Engineer: The target is a bacterial toxin of the BrnT family.

Its sequence is MHERRFSWGANKAEANQQKHGVRFTDAVFVFGDPYRTERLDDRYGYGEERWVTTGMVRGRVLVVVYTEDTDEDNTTRLISARRARRDEQEGHYRARHRGS

The starting minibinder, 82 residues long, is QISEKQAFTIIEFLQAALELLRDDPDAIEAAKQIFDELKEALGGSKEMEASFDDLEDLIDTLEDRQERRQRRRQRRRRRRRQ

Folding the sequences together gives this model.
């Protein structure tokens, strides 16, 4: 059982497209990048963790913020998705070439 | 007129406040309003980009958390009232 499901709030997805020009339906493909990196934002003991992942989708490096959806088994809930800043893109490319 | 130094200080304060007040919808809304004002004043600043992205992601996370909690409460209330 390795299939990951995705969820998001419809209003958040619309706001994200307006702010960042990235559709969540496209952003989910970041999880298919074998070179993606991720970090846990560990500032929180409020019962929910914020994860940040960086990966490539169709030649663009995206930064996706997500959490685990505790209401649905094996479901990743997207919070925001944007194009990586220049420094983030360079970090991803360095990691990509080191690890390959 | 707000300086970049003042904006960095405000962003640090908001991040710390939201860590403590993460379940308070009024605190989240106030932080969002302050963030919007900072972005309007300094949104073109290259020096501020990372700090704005980080604060925005935190606010989005907490808003989504509140929305999910509210939906769960409303579903429970409707089921109990039938």
């Amino acid at each position: 059982m390795h299939e990951r499901r995705f969820s998001w709030g419809a209003n958040k997805a619309e706001a994200n497209q307006q702010k960042h020009g990235v559709r969540f339906t496209d952003a989910v493909f970041v999880f298919g990048d074998p070179y993606r990196t991720e970090r846990l934002d560990d500032r929180y003991g409020y019962g929910e963790e914020r994860w940040v992942t960086t990966g490539m989708v169709r030649g663009r490096v995206l930064v996706v913020v997500y959490t685990e959806d505790t209401d649905e088994d094996n479901t990743t809930r997207l919070i925001s998705a944007r194009r990586a800043r220049r420094d983030e893109q360079e970090g991803h490319y360095r990691a990509r070439h080191r690890g390959s | 007129q707000i300086s970049e130094k003042q904006a960095f200080t405000i962003i640090e304060f908001l991040q710390a406040a939201l860590e403590l007040l993460r379940d308070d919808p009024d605190a989240i809304e106030a932080a969002k309003q302050i963030f919007d004002e900072l972005k309007e004043a300094l949104g073109g600043s290259k020096e501020m980009e990372a700090s704005f992205d980080d604060l925005e992601d935190l606010i989005d996370t907490l808003e989504d958390r509140q929305e999910r909690r509210q939906r769960r409460r409303q579903r429970r209330r409707r089921r109990r009232r039938q």

What is the site like?

Analyst: It is largely basic. The target presents K12 and K19 on helices, V65, R77, I79, S80 and R82 on strands, and R50, R85 and the stretch from R43 to E48 in loops. The binder meets them mainly with its third helix. Every structure and outcome here is computed, and nothing is measured.

Engineer: What does the binder substitution T61E do?

Analyst: Predicted binding is greatly reduced. T61, in the third helix, rests against target R50, but the mutant has no reliable placement. Glutamate may be too long or too charged for this spot, despite the arginine nearby.

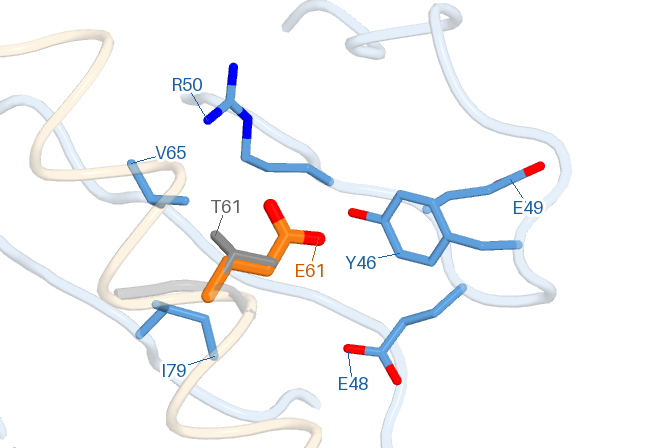
T61E, overlaid on the parent's pose near target Y46, R50 and I79, with the old side chain gray, the new one orange and target residues blue. Each close-up shows one of several predicted models, with close polar atoms joined by dashes; only those that persist from model to model count as bonds in the text.

Engineer: And R71H, farther along that helix?

Analyst: The score is essentially unchanged. R71 sits near the like-charged target R77, while histidine makes no lasting contact. Any repulsion seems to cost little.

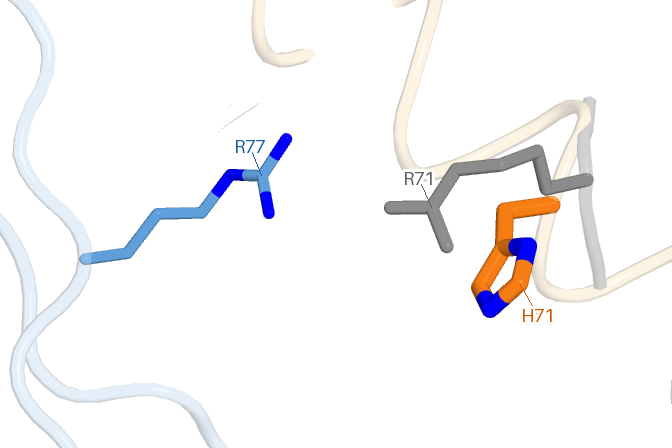
R71H beside target R77.

Engineer: What about D53E, also in the third helix?

Analyst: It is inferior by the score. D53 forms salt bridges with target R82 and R85, whereas the mutant cannot be placed with confidence. The charge is the same, so the extra length may be responsible.

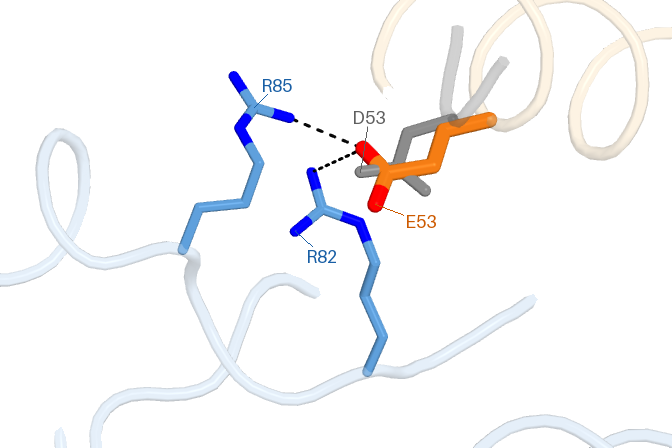
D53E with target R82 and R85.

Engineer: Suppose Q15E and E19Y, in the first helix, come with D60S in the third.

Analyst: Predicted binding is reduced. E15 gains a hydrogen bond to target Y44, and Y19 lies against Y44 and G45. However, S60 gives up the aspartate's salt bridges to target K12 and K19, and binder L62 and R65 lose contacts with target Y46. The lost charge pairing is a plausible cause, though it isn't isolated.

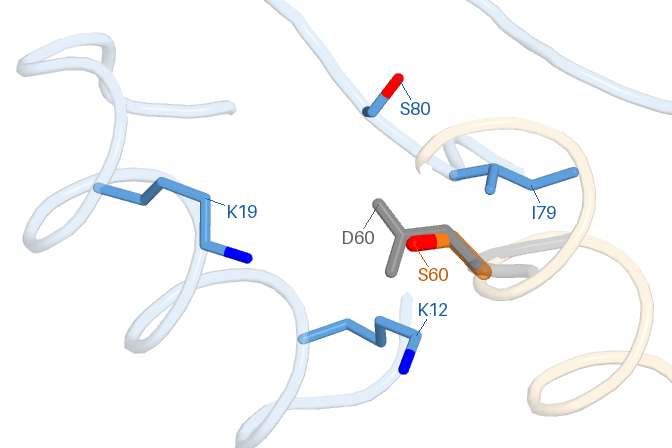
D60S near target K12, K19, I79 and S80.

Engineer: How does R65E fare, in the third helix?

Analyst: This mutant scores below the parent. Binder R65 hydrogen-bonds to the backbone of target Y46 and lies against Y46 and E48. Glutamate keeps only the packing on Y46, perhaps because it cannot donate that bond and is repelled by E48.

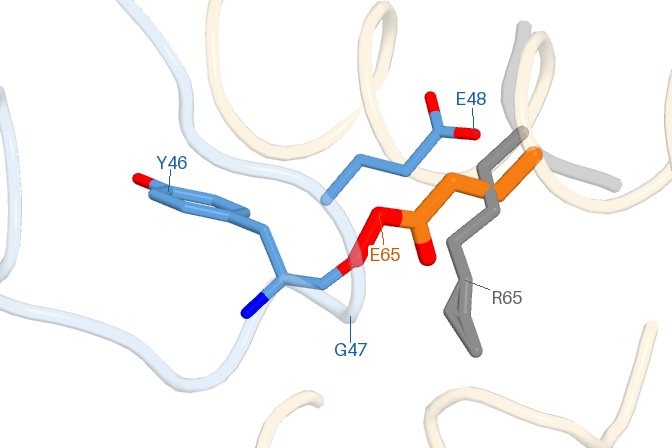
R65E beside target Y46, G47 and E48.

Engineer: And Q15F alone?

Analyst: Predicted binding is about level. Phenylalanine reaches target Y44, which the glutamine does not steadily touch, but binder L58 loses its contact with that ring. One contact may simply replace another.

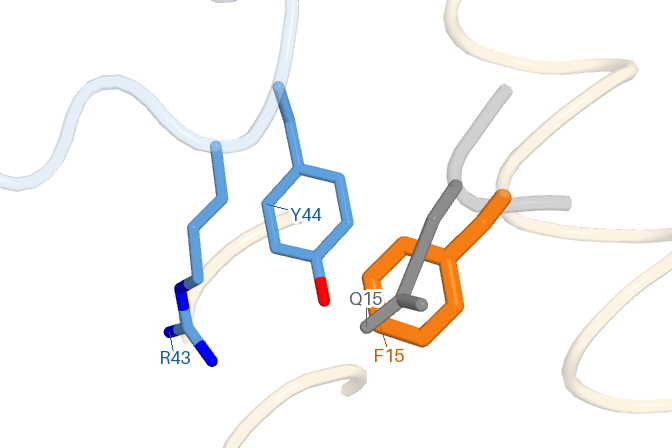
Q15F near target R43 and Y44.

Engineer: What happens with E19S?

Analyst: Predicted binding is improved, and this mutant becomes the parent. Serine touches target Y44 as the glutamate does, while binder R22 now packs against target G47 and binder R65 hydrogen-bonds to its backbone. A small, neutral side chain probably lets the loop settle closer.

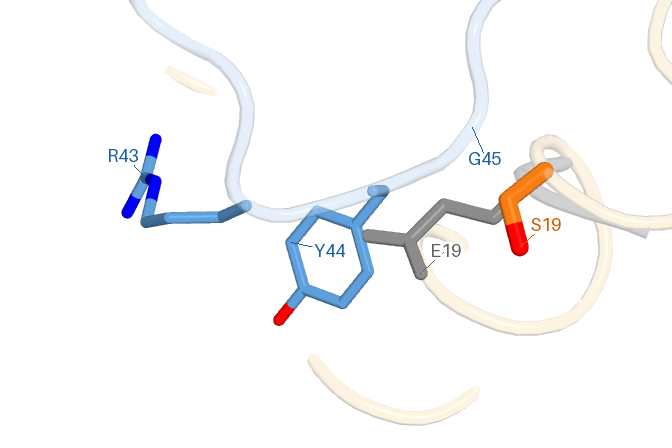
E19S with target R43, Y44 and G45.

Engineer: Now take Q15L, R22H and R65Y together.

Analyst: The combination is superior by the score, so all three carry forward. L15 rests on target Y44, as Q15 does in this parent. H22, in a binder loop, keeps target Y46 but drops the arginine's contacts with G45 and G47. Y65 trades a hydrogen bond to the target's G47 backbone for packing against Y46 and E48. Leucine and rings may suit this tyrosine-rich loop, but no single substitution can be credited.

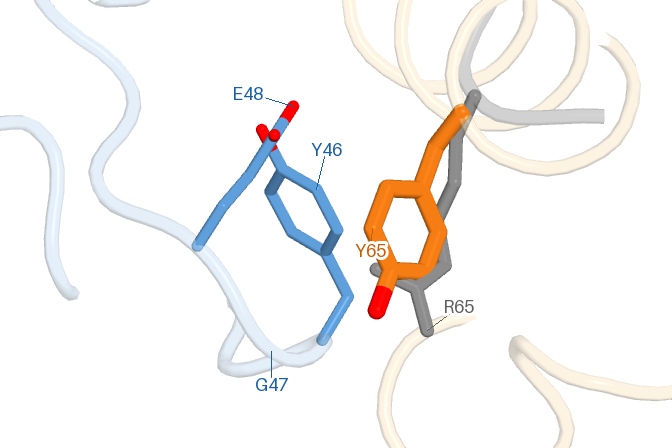
R65Y against target Y46, G47 and E48.

Engineer: What of L15Y with L58Q and E63K, the latter pair in the third helix?

Analyst: Predicted binding falls sharply, even though Y15 and Q58 form hydrogen bonds to target Y44 and Y46, respectively. K63 loses the glutamate's salt bridge to target K12, and binder D60 loses its bridge to target K19. Reversing a charge beside these lysines could be costly, as could making position 58 polar.

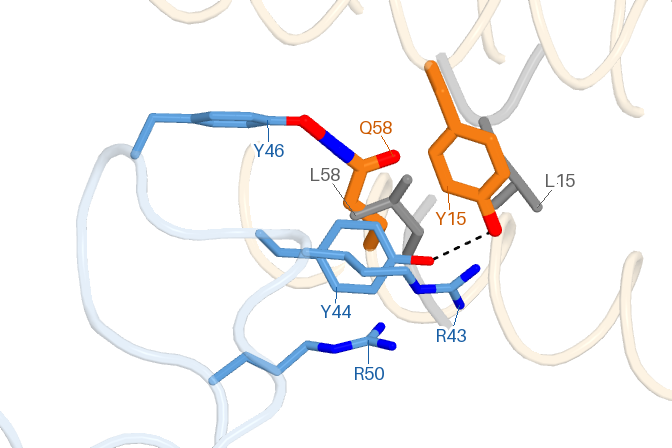
L58Q and L15Y near target R43, Y44, Y46 and R50.

Engineer: How about D53H?

Analyst: The score barely moves. Histidine gives up the salt bridges to target R82 and R85, but lies against both and hydrogen-bonds to R85. That apparently compensates, so a negative charge is not essential here. The parent keeps D53.

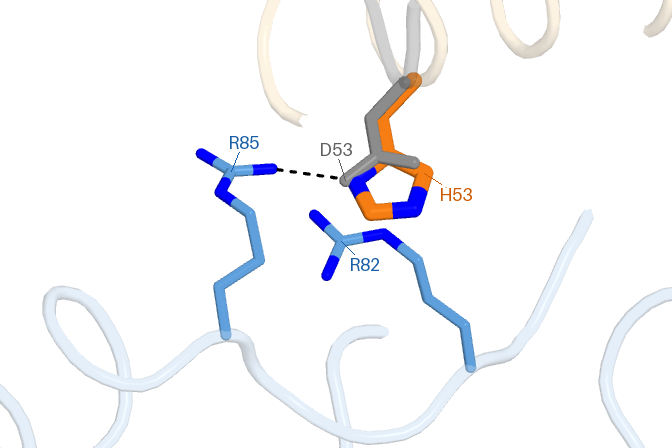
D53H with target R82 and R85.

Engineer: And D57E, one helical turn along?

Analyst: This one is superior by the score and becomes the parent. Both acids touch target V65, but glutamate exchanges a hydrogen bond to target S80 for a salt bridge with R82. Its extra methylene likely brings the charge within reach.

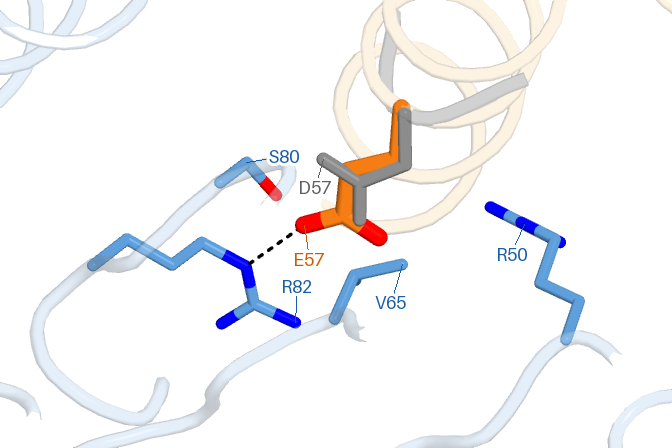
D57E among target R50, V65, S80 and R82.

Engineer: What if A50D and D53M come with the reversal E57D?

Analyst: Predicted binding is far weaker, and no dependable pose emerges. In the parent, A50 grazes target R85, D53 pairs with R82 and R85, and E57 also pairs with R82. Disturbing both acids may cost the grip on those arginines, although A50D could contribute too.

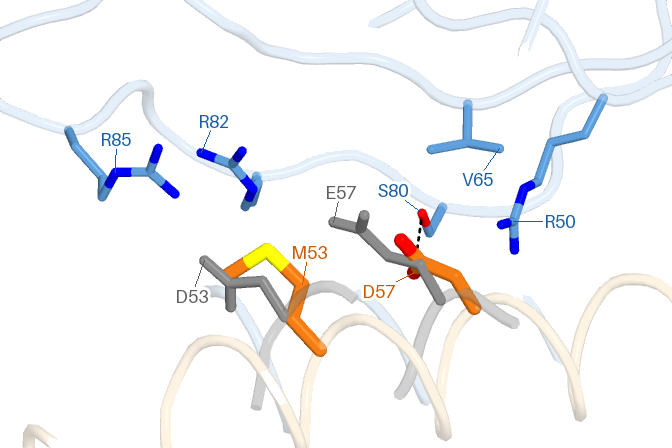
E57D and D53M near target R50, V65, S80, R82 and R85.

Engineer: Does D53H behave differently with E57 present?

Analyst: Predicted binding is again about unchanged. Packing against target R82 and R85, with a hydrogen bond to R85, replaces the salt bridges as before. D53 stays.

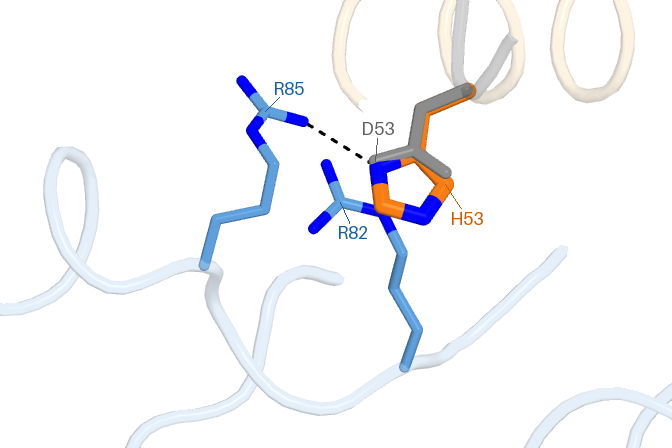
D53H beside target R82 and R85.

Engineer: What do E12Q, I28V and L58M do together?

Analyst: They improve predicted binding, and all three enter the parent. Leucine 58 touches target Y44, while the flexible methionine spans both Y44 and Y46. Binder S19 gains a hydrogen bond to the target's G45 backbone, and H22 gains packing on G45 and G47. Q12, in the first helix, only brushes target Y44, and position 28, in the second, has no steady contact before or after. A closer fit around the loop is a reasonable inference, but the methionine's share is unknown.

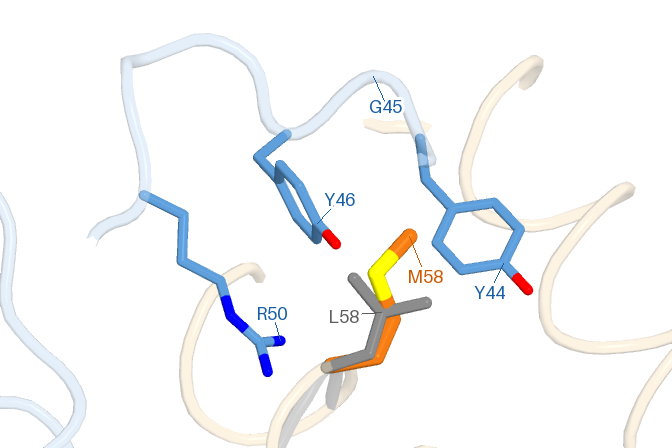
L58M with target Y44, G45, Y46 and R50.

Engineer: What about A50G, early in the third helix?

Analyst: It roughly ties with the parent by the score. Either residue only skims target R85, so the methyl group seems to matter little. Binder E57 loses a salt bridge to target R50 without evident cost.

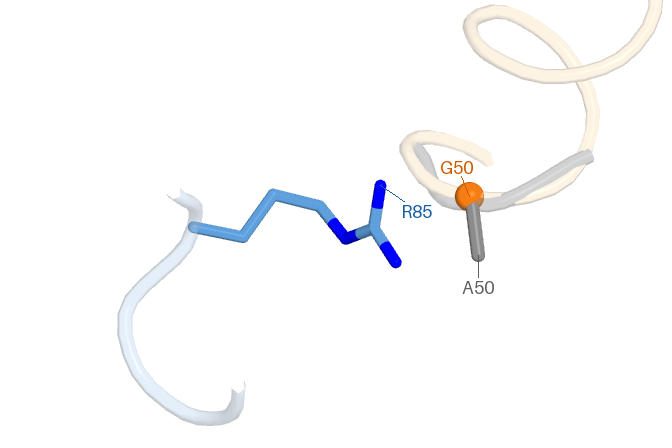
A50G near target R85.

Engineer: And its neighbor, E49K?

Analyst: Predicted binding holds steady. Lysine lies against target R85, which the glutamate hardly touches, and binder A50 also packs there, while E57 again loses its bridge to target R50. This edge seems tolerant of either charge. The parent is retained.

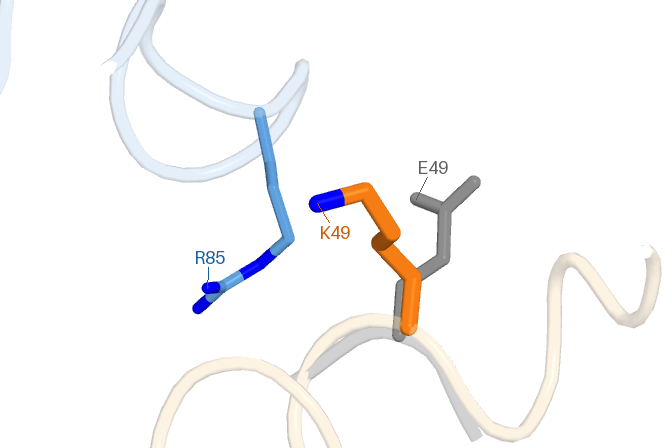
E49K beside target R85.

Engineer: How do A50I, D53E and E63D fare together?

Analyst: The mutant is markedly inferior by the score. E53 keeps the salt bridges to target R82 and R85, and D63 keeps the one to target K12. I50 loses alanine's slight touch on R85. Elsewhere, binder D60 loses its bridge to target K12, T61 leaves target I79, and H22 leaves target G45. D53E is also unfavorable alone, which makes it a suspect, but the contacts don't fully explain so large a drop.

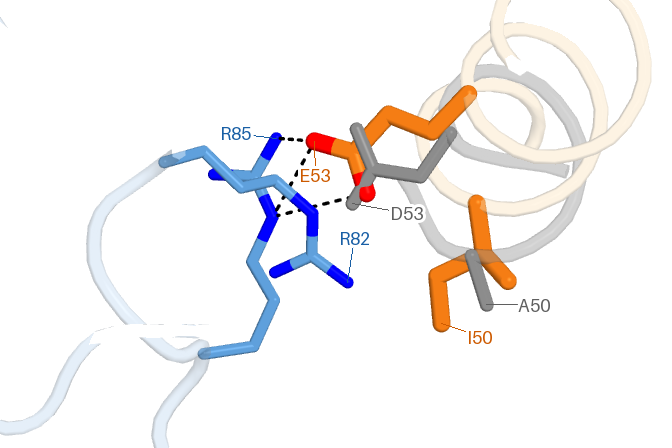
D53E and A50I near target R82 and R85.

Engineer: Which design comes out best overall?

Analyst: The one carrying E12Q, Q15L, E19S, R22H, I28V, D57E, L58M and R65Y. Its predicted binding is greatly improved over the start, and its interface is modelled with confidence.

Its sequence is QISEKQAFTIIQFLLAALSLLHDDPDAVEAAKQIFDELKEALGGSKEMEASFDDLEEMIDTLEDYQERRQRRRQRRRRRRRQ

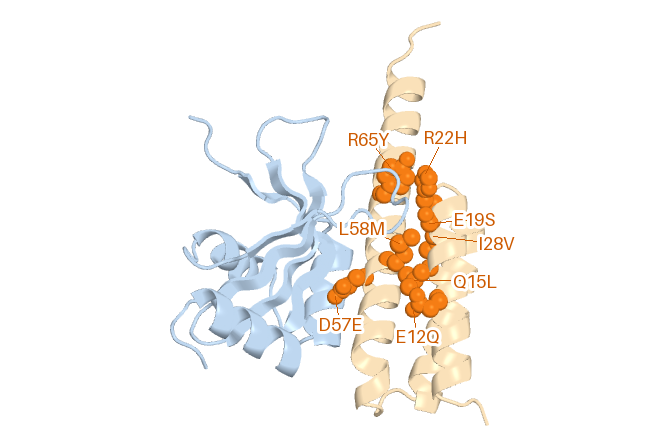
The whole final complex, with the target pale blue, the binder pale orange and side chains that differ from the start as orange spheres.

Engineer: So what does this target want from a binder?

Analyst: The predictions favor acids along the third helix, facing the target's basic residues. Binder D53 meets R82 and R85, E57 meets R50 and R82, E56, D60 and E63 meet the lysines K12 and K19, and D64 meets R77. Length matters as well as charge: glutamate is preferred at 57, but aspartate or histidine at 53. Farther along, binder R68 and R72 pair with target E48 and D71.

Around the target's loop from Y44 to G47, they favor neutral side chains that fit closely: a small serine at binder 19, with L15, H22, M58, L62 and Y65. Of those, only the serine's benefit is isolated. Binder T61 is best kept, tucked against target Y46, R50 and I79.

They disfavor glutamate at binder 53, 61 and 65. Removing the acids at 60 or 63, or making 58 polar, also looks risky, though that evidence comes only from combined substitutions.